# Interface substitutions in a minibinder against a response regulatory domain

The target was a response regulatory domain-containing protein from Azospirillaceae.

Target sequence: MTTILIIDDSQLARNMVSGMVRGARPDWFIVTAKNADDALEKVNDVVPDVAIVDFNMPGMDGLNLSCALHERFPALDISILTANVQDSIRRKVTDKGFRFVEKPITQDKMRELLATIA

Starting minibinder sequence: SKKEEEERVLAMIVGDHIVEEAKKYLKDEKKIEKLKKLLDKAAEEQGAILMKLYFKDPEKLRAVFYDILSKVELDKKFINKILDKFFRILFS

Modelled complex:
Amino acid sequence: MTTILIIDDSQLARNMVSGMVRGARPDWFIVTAKNADDALEKVNDVVPDVAIVDFNMPGMDGLNLSCALHERFPALDISILTANVQDSIRRKVTDKGFRFVEKPITQDKMRELLATIA
Amino acid sequence: SKKEEEERVLAMIVGDHIVEEAKKYLKDEKKIEKLKKLLDKAAEEQGAILMKLYFKDPEKLRAVFYDILSKVELDKKFINKILDKFFRILFS
């Protein structure tokens, strides 16, 4: 059973990403979180295999959260979503070994991303 | 098809979000129910088109939702507030 963690402070974004994941991987278990604190609390009860992390969130940003998740779960596959494609941000993300994914993520891009992971 | 079902589901998610934002300004239960029925019908019948616009032509999608919101007699200033917030979320 693959568990995917979806972290975004926008309810619309969480619901849209969840909908695309359900379409591509109906057998995966989806956990959503509205911020970093919520994500860190939820992973006390489940071990995620995959995380899709929004970069721009109030408080702890998606890169810092991803670093914290990676430290706790070294096998976790992390993809960071952002509309901000500045080269400096892309490099920070990829230097940590995380996938950098430009928004908007379409159904086809989601299927490609999840096929790469699984 | 599976792709059409997925597009219908995603369009329903977008429509549900529009309904929830509209409830901040629209208090008449009959108008809210009418709005939800209109958005559900659009998602069911035109989900593929709506999702294509969602990803590739958000200005045309805004026009589609503007027309639907106008049918429930919502004041134009509130329609614009709902849609400006919705499209700000898409590009944030």

All structures were modeled, and the effects on binding were estimated from those models without any experimental test.

## The N-terminal contact and the periphery

The first step introduced E6T and E7D into helix 1 of the binder. Glu6 had rested against target Gly23, hydrogen-bonded to Gln107 and formed a salt bridge with Arg111, whereas Glu7 only grazed Gln107. The pair was computed to be strongly favorable and was carried forward as the working design. Thr6 now lay against target Gln107 and Asp7 hydrogen-bonded to it. Binder Lys3 also gained packing and a backbone hydrogen bond with this glutamine, while binder Leu10 lost touch with it. The shorter side chains may have let the helix settle around Gln107, although neither substitution could be credited alone.

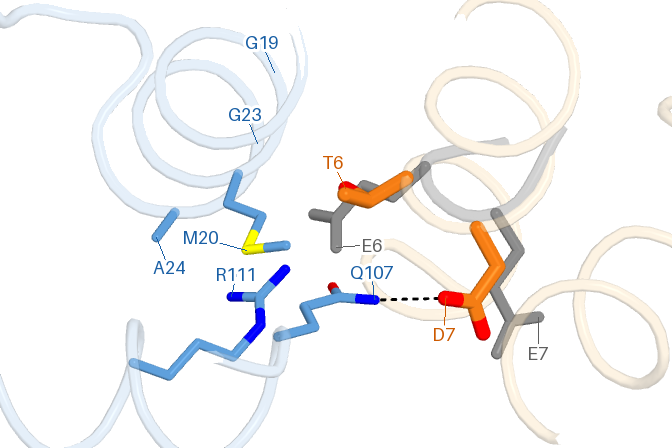
E6T and E7D near target Gly23, Gln107 and Arg111, with old side chains in gray, new ones in orange and target residues in blue. Only one of the repeated predictions is pictured each time, with dashes for its possible hydrogen bonds; the text goes by what most predictions agree on, which may be fewer bonds.

At the binder's C-terminus, S92T replaced a serine that just reached target Lys103. The substitution was predicted to be neutral and was not retained. Threonine made the same marginal contact, so its extra methyl group apparently found little to engage.

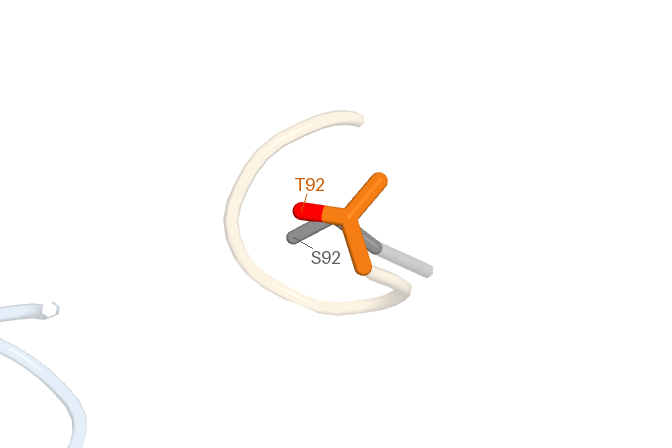
S92T, with no target residue near enough to be drawn.

The next step combined T6E with E59K. Binder Thr6 had leaned on target Gln107, while Glu59, in helix 3, had no lasting contact with the target. This variant came out far behind in the prediction. Glu6 regained target Gly23 and the salt bridge to Arg111, but binder Lys3 lost its hold on Gln107 and its salt bridge to Asp108, and binder Lys2 came near the like charge of Arg111. Since Lys59 also stayed off the target, position 6 was the likelier cause, with one restored ion pair failing to offset the disrupted network.

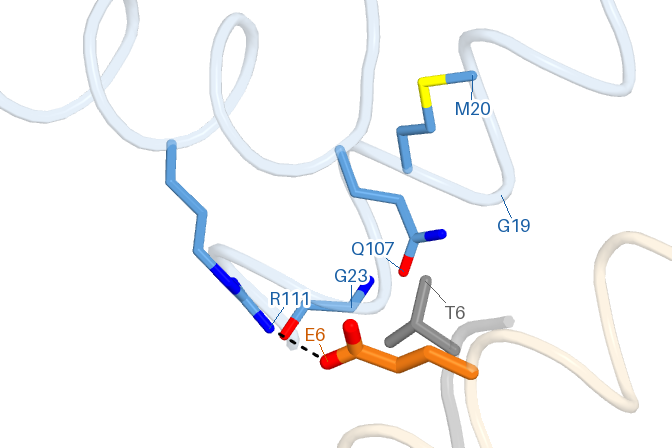
T6E beside target Gly23, Gln107 and Arg111.

## Helix 1 over target Leu12, Met16 and Met20

Farther along helix 1, H17R replaced a histidine that sat against target Gln11 and Leu12. Arginine was predicted to destabilize the complex severely, and the binder could no longer be placed with confidence. A long, charged side chain may have been a poor neighbor for Leu12, but there were no reliable contacts to support this reading.

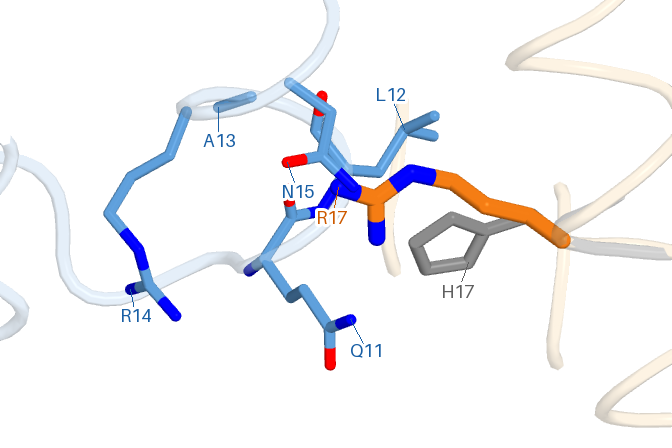
H17R laid onto the earlier design's pose, near target Gln11, Leu12 and Arg14.

H17L was then paired with Y54W, altering both that histidine and a helix 2 tyrosine in contact with target Met16. The result was a much poorer predicted binder, with no dependable binding mode. Both new residues were hydrophobic, so shape or bulk was a plausible difficulty, though either substitution could have been responsible.

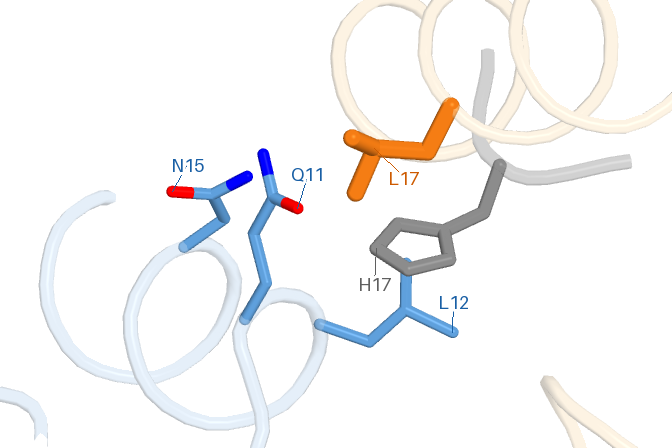
H17L with target Gln11, Leu12 and Asn15.

Another step joined L10E to H17N. Binder Leu10 had covered target Met16, Gly19 and Met20, two helical turns from where binder His17 met Gln11 and Leu12. The combination was predicted to be highly damaging and left the binder's position uncertain. Burying a carboxylate between two methionines would probably be costly, but the asparagine may also have contributed.

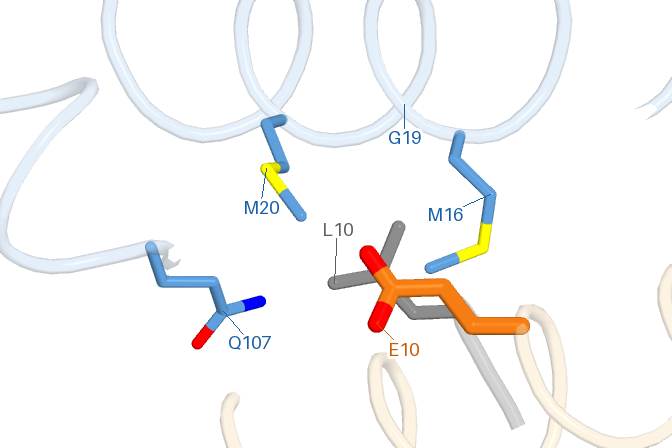
L10E facing target Met16, Gly19 and Met20.

L10A and V14L redistributed nonpolar bulk along the helix, shrinking Leu10 and enlarging Val14, both of which touched target Met16. This exchange was computed to be very unfavorable, and no trustworthy arrangement emerged. Alanine presumably left the surface around target Gly19 uncovered, leucine may have crowded Met16, or both.

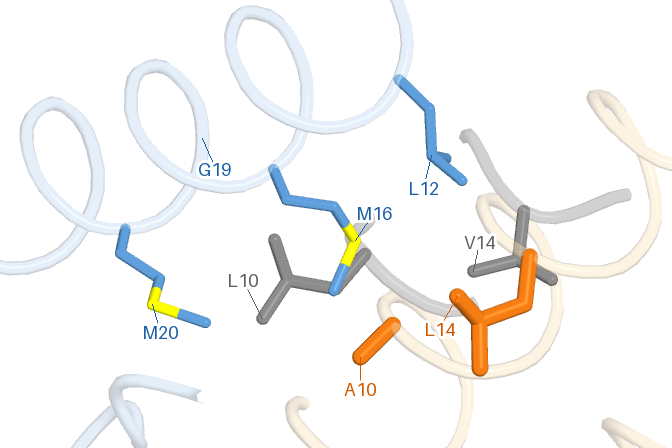
L10A and V14L over target Leu12, Met16, Gly19 and Met20.

D7Q and L10V changed the aspartate bonded to target Gln107 and the leucine spanning the methionine patch. The variant fell well behind the working design in the prediction. Gln7 only brushed Gln107, and Val10 reached both methionines but not Gly19. Elsewhere, binder Lys3 lost its packing with Gln107 and binder Phe55 left Met20 and Pro104, while binder Tyr54 and Phe91 met Pro104 and binder Leu90 met Met16. These scattered changes suggested a shift of the whole binder that did not repay the lost hydrogen bond and the shorter reach of valine.

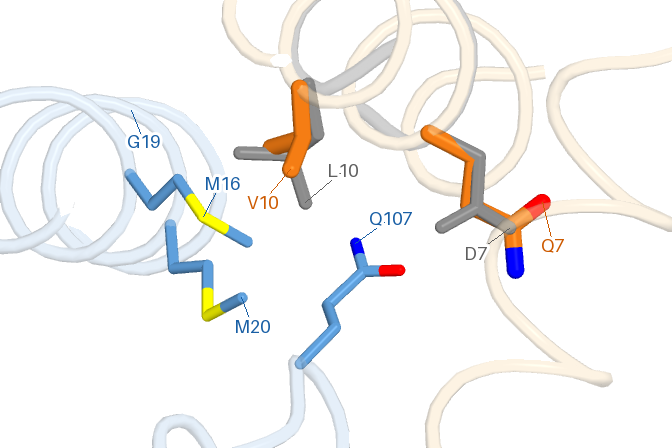
L10V and D7Q with target Met16, Gly19, Met20 and Gln107.

H17V, made alone, again replaced the histidine beside target Gln11 and Leu12. It was predicted to be tolerated, without a gain, and the working design kept histidine. Val17 made only glancing contact with Leu12, binder Phe86 lost Leu12, and binder Met51 gained target Met16. The imidazole ring thus appeared dispensable, and a compact, uncharged residue seemed easier to accommodate here than arginine.

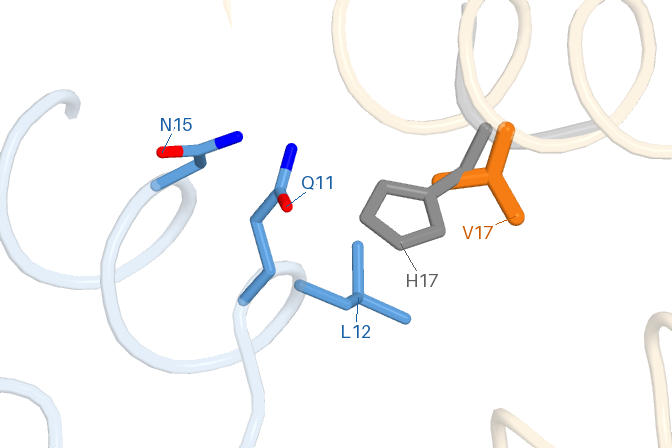
H17V next to target Gln11, Leu12 and Asn15.

## Helix 4 and the surfaces around target Leu12 and Gln107

In helix 4, L90I exchanged a leucine at the edge of target Leu12 for its isomer. The two designs came out level in the prediction, so leucine stayed. Ile90 touched Leu12 just as lightly, suggesting that the position of the branch mattered little in so loose a contact.

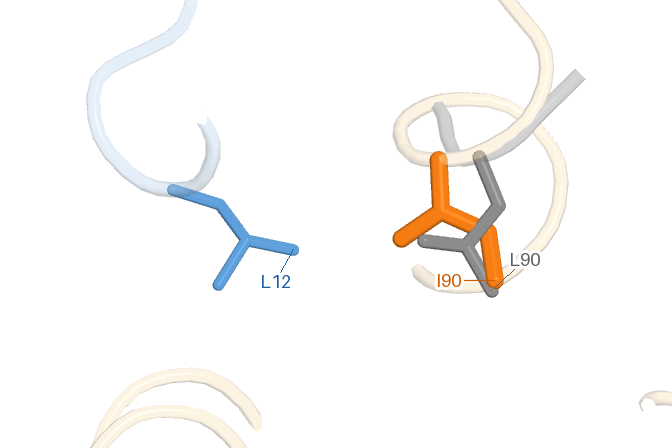
L90I beside target Leu12.

K2S and D7Y followed. Binder Lys2 had skirted target Gln107 and Arg111, and Asp7 had supplied a hydrogen bond to Gln107. Together they were computed to be neither favorable nor unfavorable, and neither was kept. Ser2 had no persistent partner, while Tyr7 lay against Gln107. Binder Lys3 lost its interactions with Gln107 and binder Tyr54 left Met16, but binder Thr6, Ile89 and Leu90 gained contact with target Gly23, Ser10 and Leu12, respectively. The added packing may have balanced the lost hydrogen bonds.

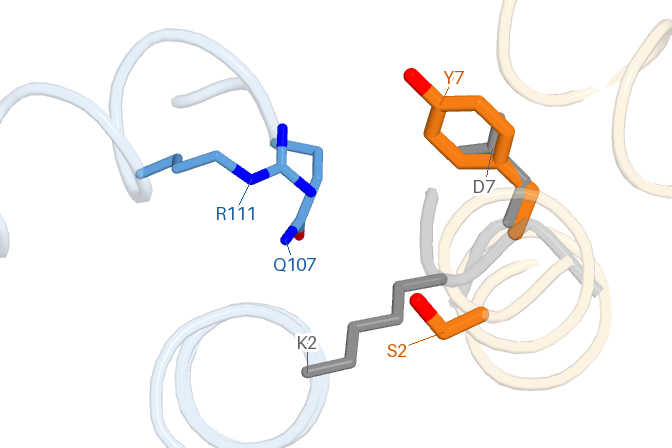
D7Y and K2S near target Gln107 and Arg111.

D7T was next combined with F55Y, changing the same aspartate and a helix 2 phenylalanine nestled among target Met20, Pro104 and Thr106. The pair was predicted to destabilize the complex markedly. Thr7 preserved the hydrogen bond to Gln107, but Tyr55 retained only Thr106. Binder Lys3 disengaged from Gln107, and binder Phe91 picked up Pro104. The new hydroxyl may have displaced the ring from its largely nonpolar site, although the loss around Lys3 offered another explanation and the substitutions were not separated.

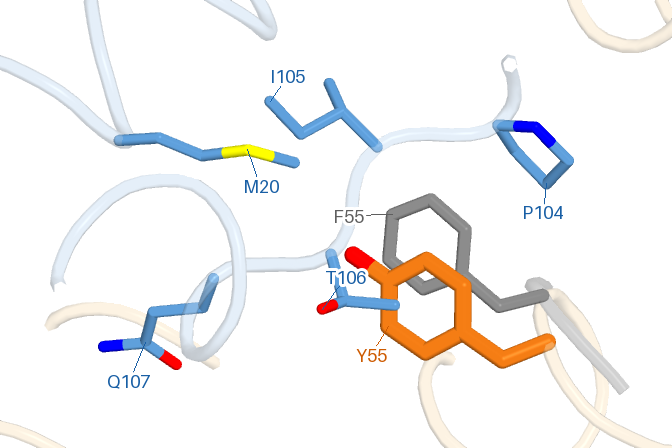
F55Y among target Met20, Pro104 and Thr106.

K2S and L90K altered two lightly engaged binder residues, Lys2 near target Gln107 and Arg111, and Leu90 near target Leu12. This gave a far poorer predicted binder that could not be reliably positioned. Because K2S had been tolerated alongside D7Y, suspicion fell mainly on Lys90, which would bring a charge to a hydrophobic part of the interface.

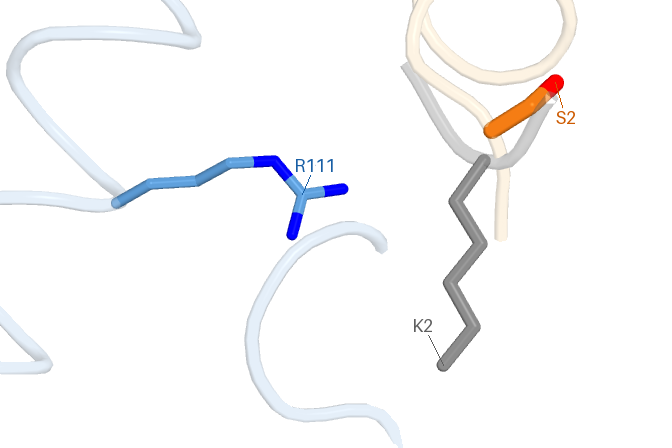
K2S with target Arg111.

## The methionine patch and target Pro104

L10R, as a single substitution, replaced the leucine lying across target Met16, Gly19 and Met20. It was computed to be strongly unfavorable, and the model gave no convincing complex. The patch probably could not compensate for stripping water from a guanidinium group. This agreed with the paired variants containing glutamate, alanine or valine, pointing to a need for both the size and the nonpolar character of leucine.

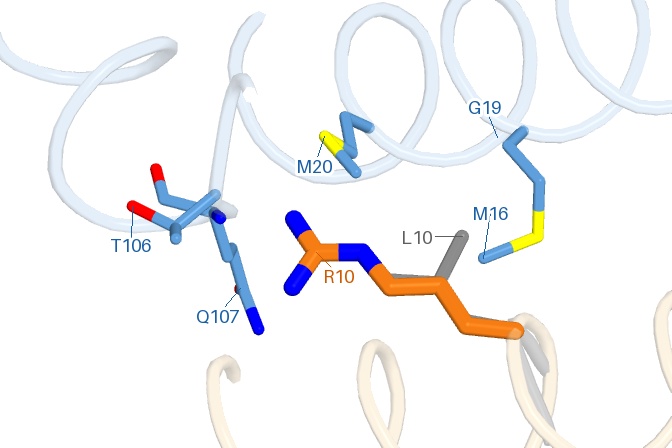
L10R superimposed on the earlier design's pose, with target Met16, Gly19 and Met20.

F91Y added a hydroxyl to a helix 4 phenylalanine that had no consistent contact with the target. The substitution was predicted to be advantageous and joined E6T and E7D in the working design. Tyr91 rested on target Pro104, and neighboring binder Leu90 now packed against target Leu12 and Ala13. Aromatic rings pair well with proline, and the hydroxyl may have suited a partly exposed edge, helping to seat the end of the helix.

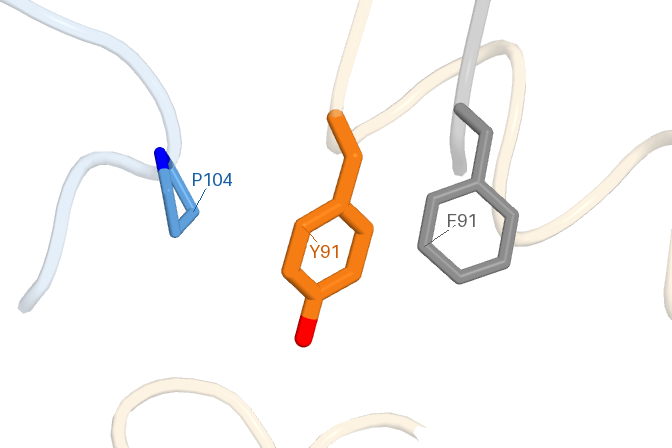
F91Y beside target Pro104.

On this background, L90P and S92N replaced the leucine touching target Leu12 and Ala13 and the terminal serine, whose backbone now hydrogen-bonded to target Lys103. The variant came out far behind in the prediction, with its placement unresolved. Proline lacks an amide hydrogen and may have distorted helix 4 while removing the leucine contacts, though a contribution from Asn92 could not be excluded.

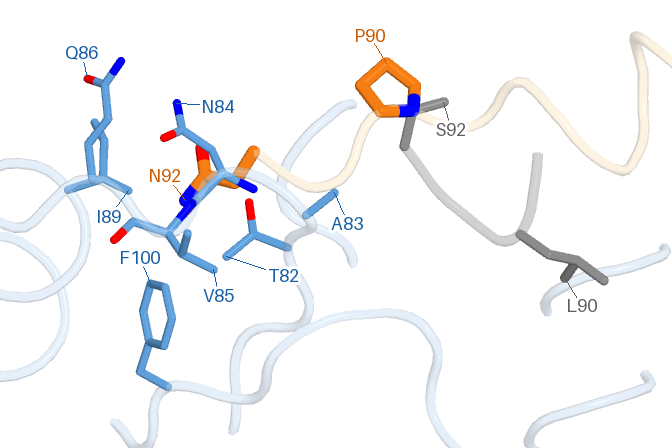
L90P and S92N laid onto the earlier design's pose, with target residues including Ala83, Asn84, Val85 and Phe100.

T6W and I13K returned to helix 1, where Thr6 contacted target Gly23 and Gln107, and Ile13 lay against target Asn15 and Met16. The combination was predicted to be severely damaging and yielded no credible binding geometry. Tryptophan may have been too large for the space beside Gln107, and lysine would have put a charge next to Met16; either could have accounted for the result.

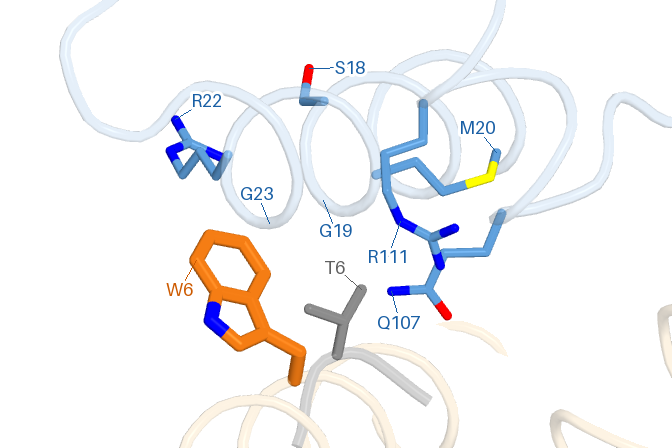
T6W near target Gly23, Gln107 and Arg111.

## The interface as a whole

The best design of the series carried E6T, E7D and F91Y, and came out far ahead of the starting design in the prediction, with a confidently modeled interface.

Final sequence: SKKEETDRVLAMIVGDHIVEEAKKYLKDEKKIEKLKKLLDKAAEEQGAILMKLYFKDPEKLRAVFYDILSKVELDKKFINKILDKFFRILYS

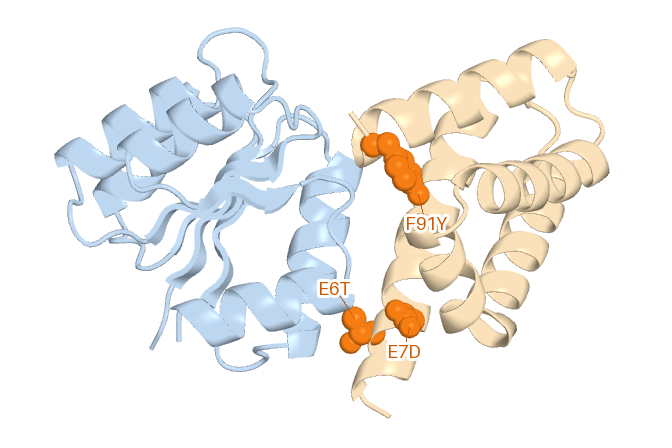
The whole final complex, with the target in pale blue, the binder in pale orange and the side chains changed by E6T, E7D and F91Y as orange spheres.

The predictions favored nonpolar cover for target Leu12, Met16, Gly19 and Met20. Binder Leu10 spanned the methionine patch, with Ile13 and Val14 adjoining Met16, while binder His17, Phe86, Ile89 and Leu90 surrounded Leu12. Valine was tolerated at position 17, as was isoleucine at position 90 when tested with Phe91.

Along the neighboring target loop, the models favored aromatic residues: binder Tyr54 and Tyr91 against Pro104, with Tyr54 also hydrogen-bonding to the backbone of Ile105, and binder Phe55 against Thr106 and nearby Lys109. Around target Gln107 they favored the short polar pair Thr6 and Asp7, together with binder Lys3, which engaged both Gln107 and Asp108.

The clearest changes to avoid were arginine at binder position 10 or 17. Paired substitutions argued more tentatively against smaller or acidic residues at position 10, lysine at 13 or 90, proline at 90, glutamate or tryptophan at 6, and larger side chains at 14, 54 or 55. Overall, predicted binding was best with a closely fitted, uncharged center, short hydrogen-bonding side chains at Gln107 and tyrosine at Pro104.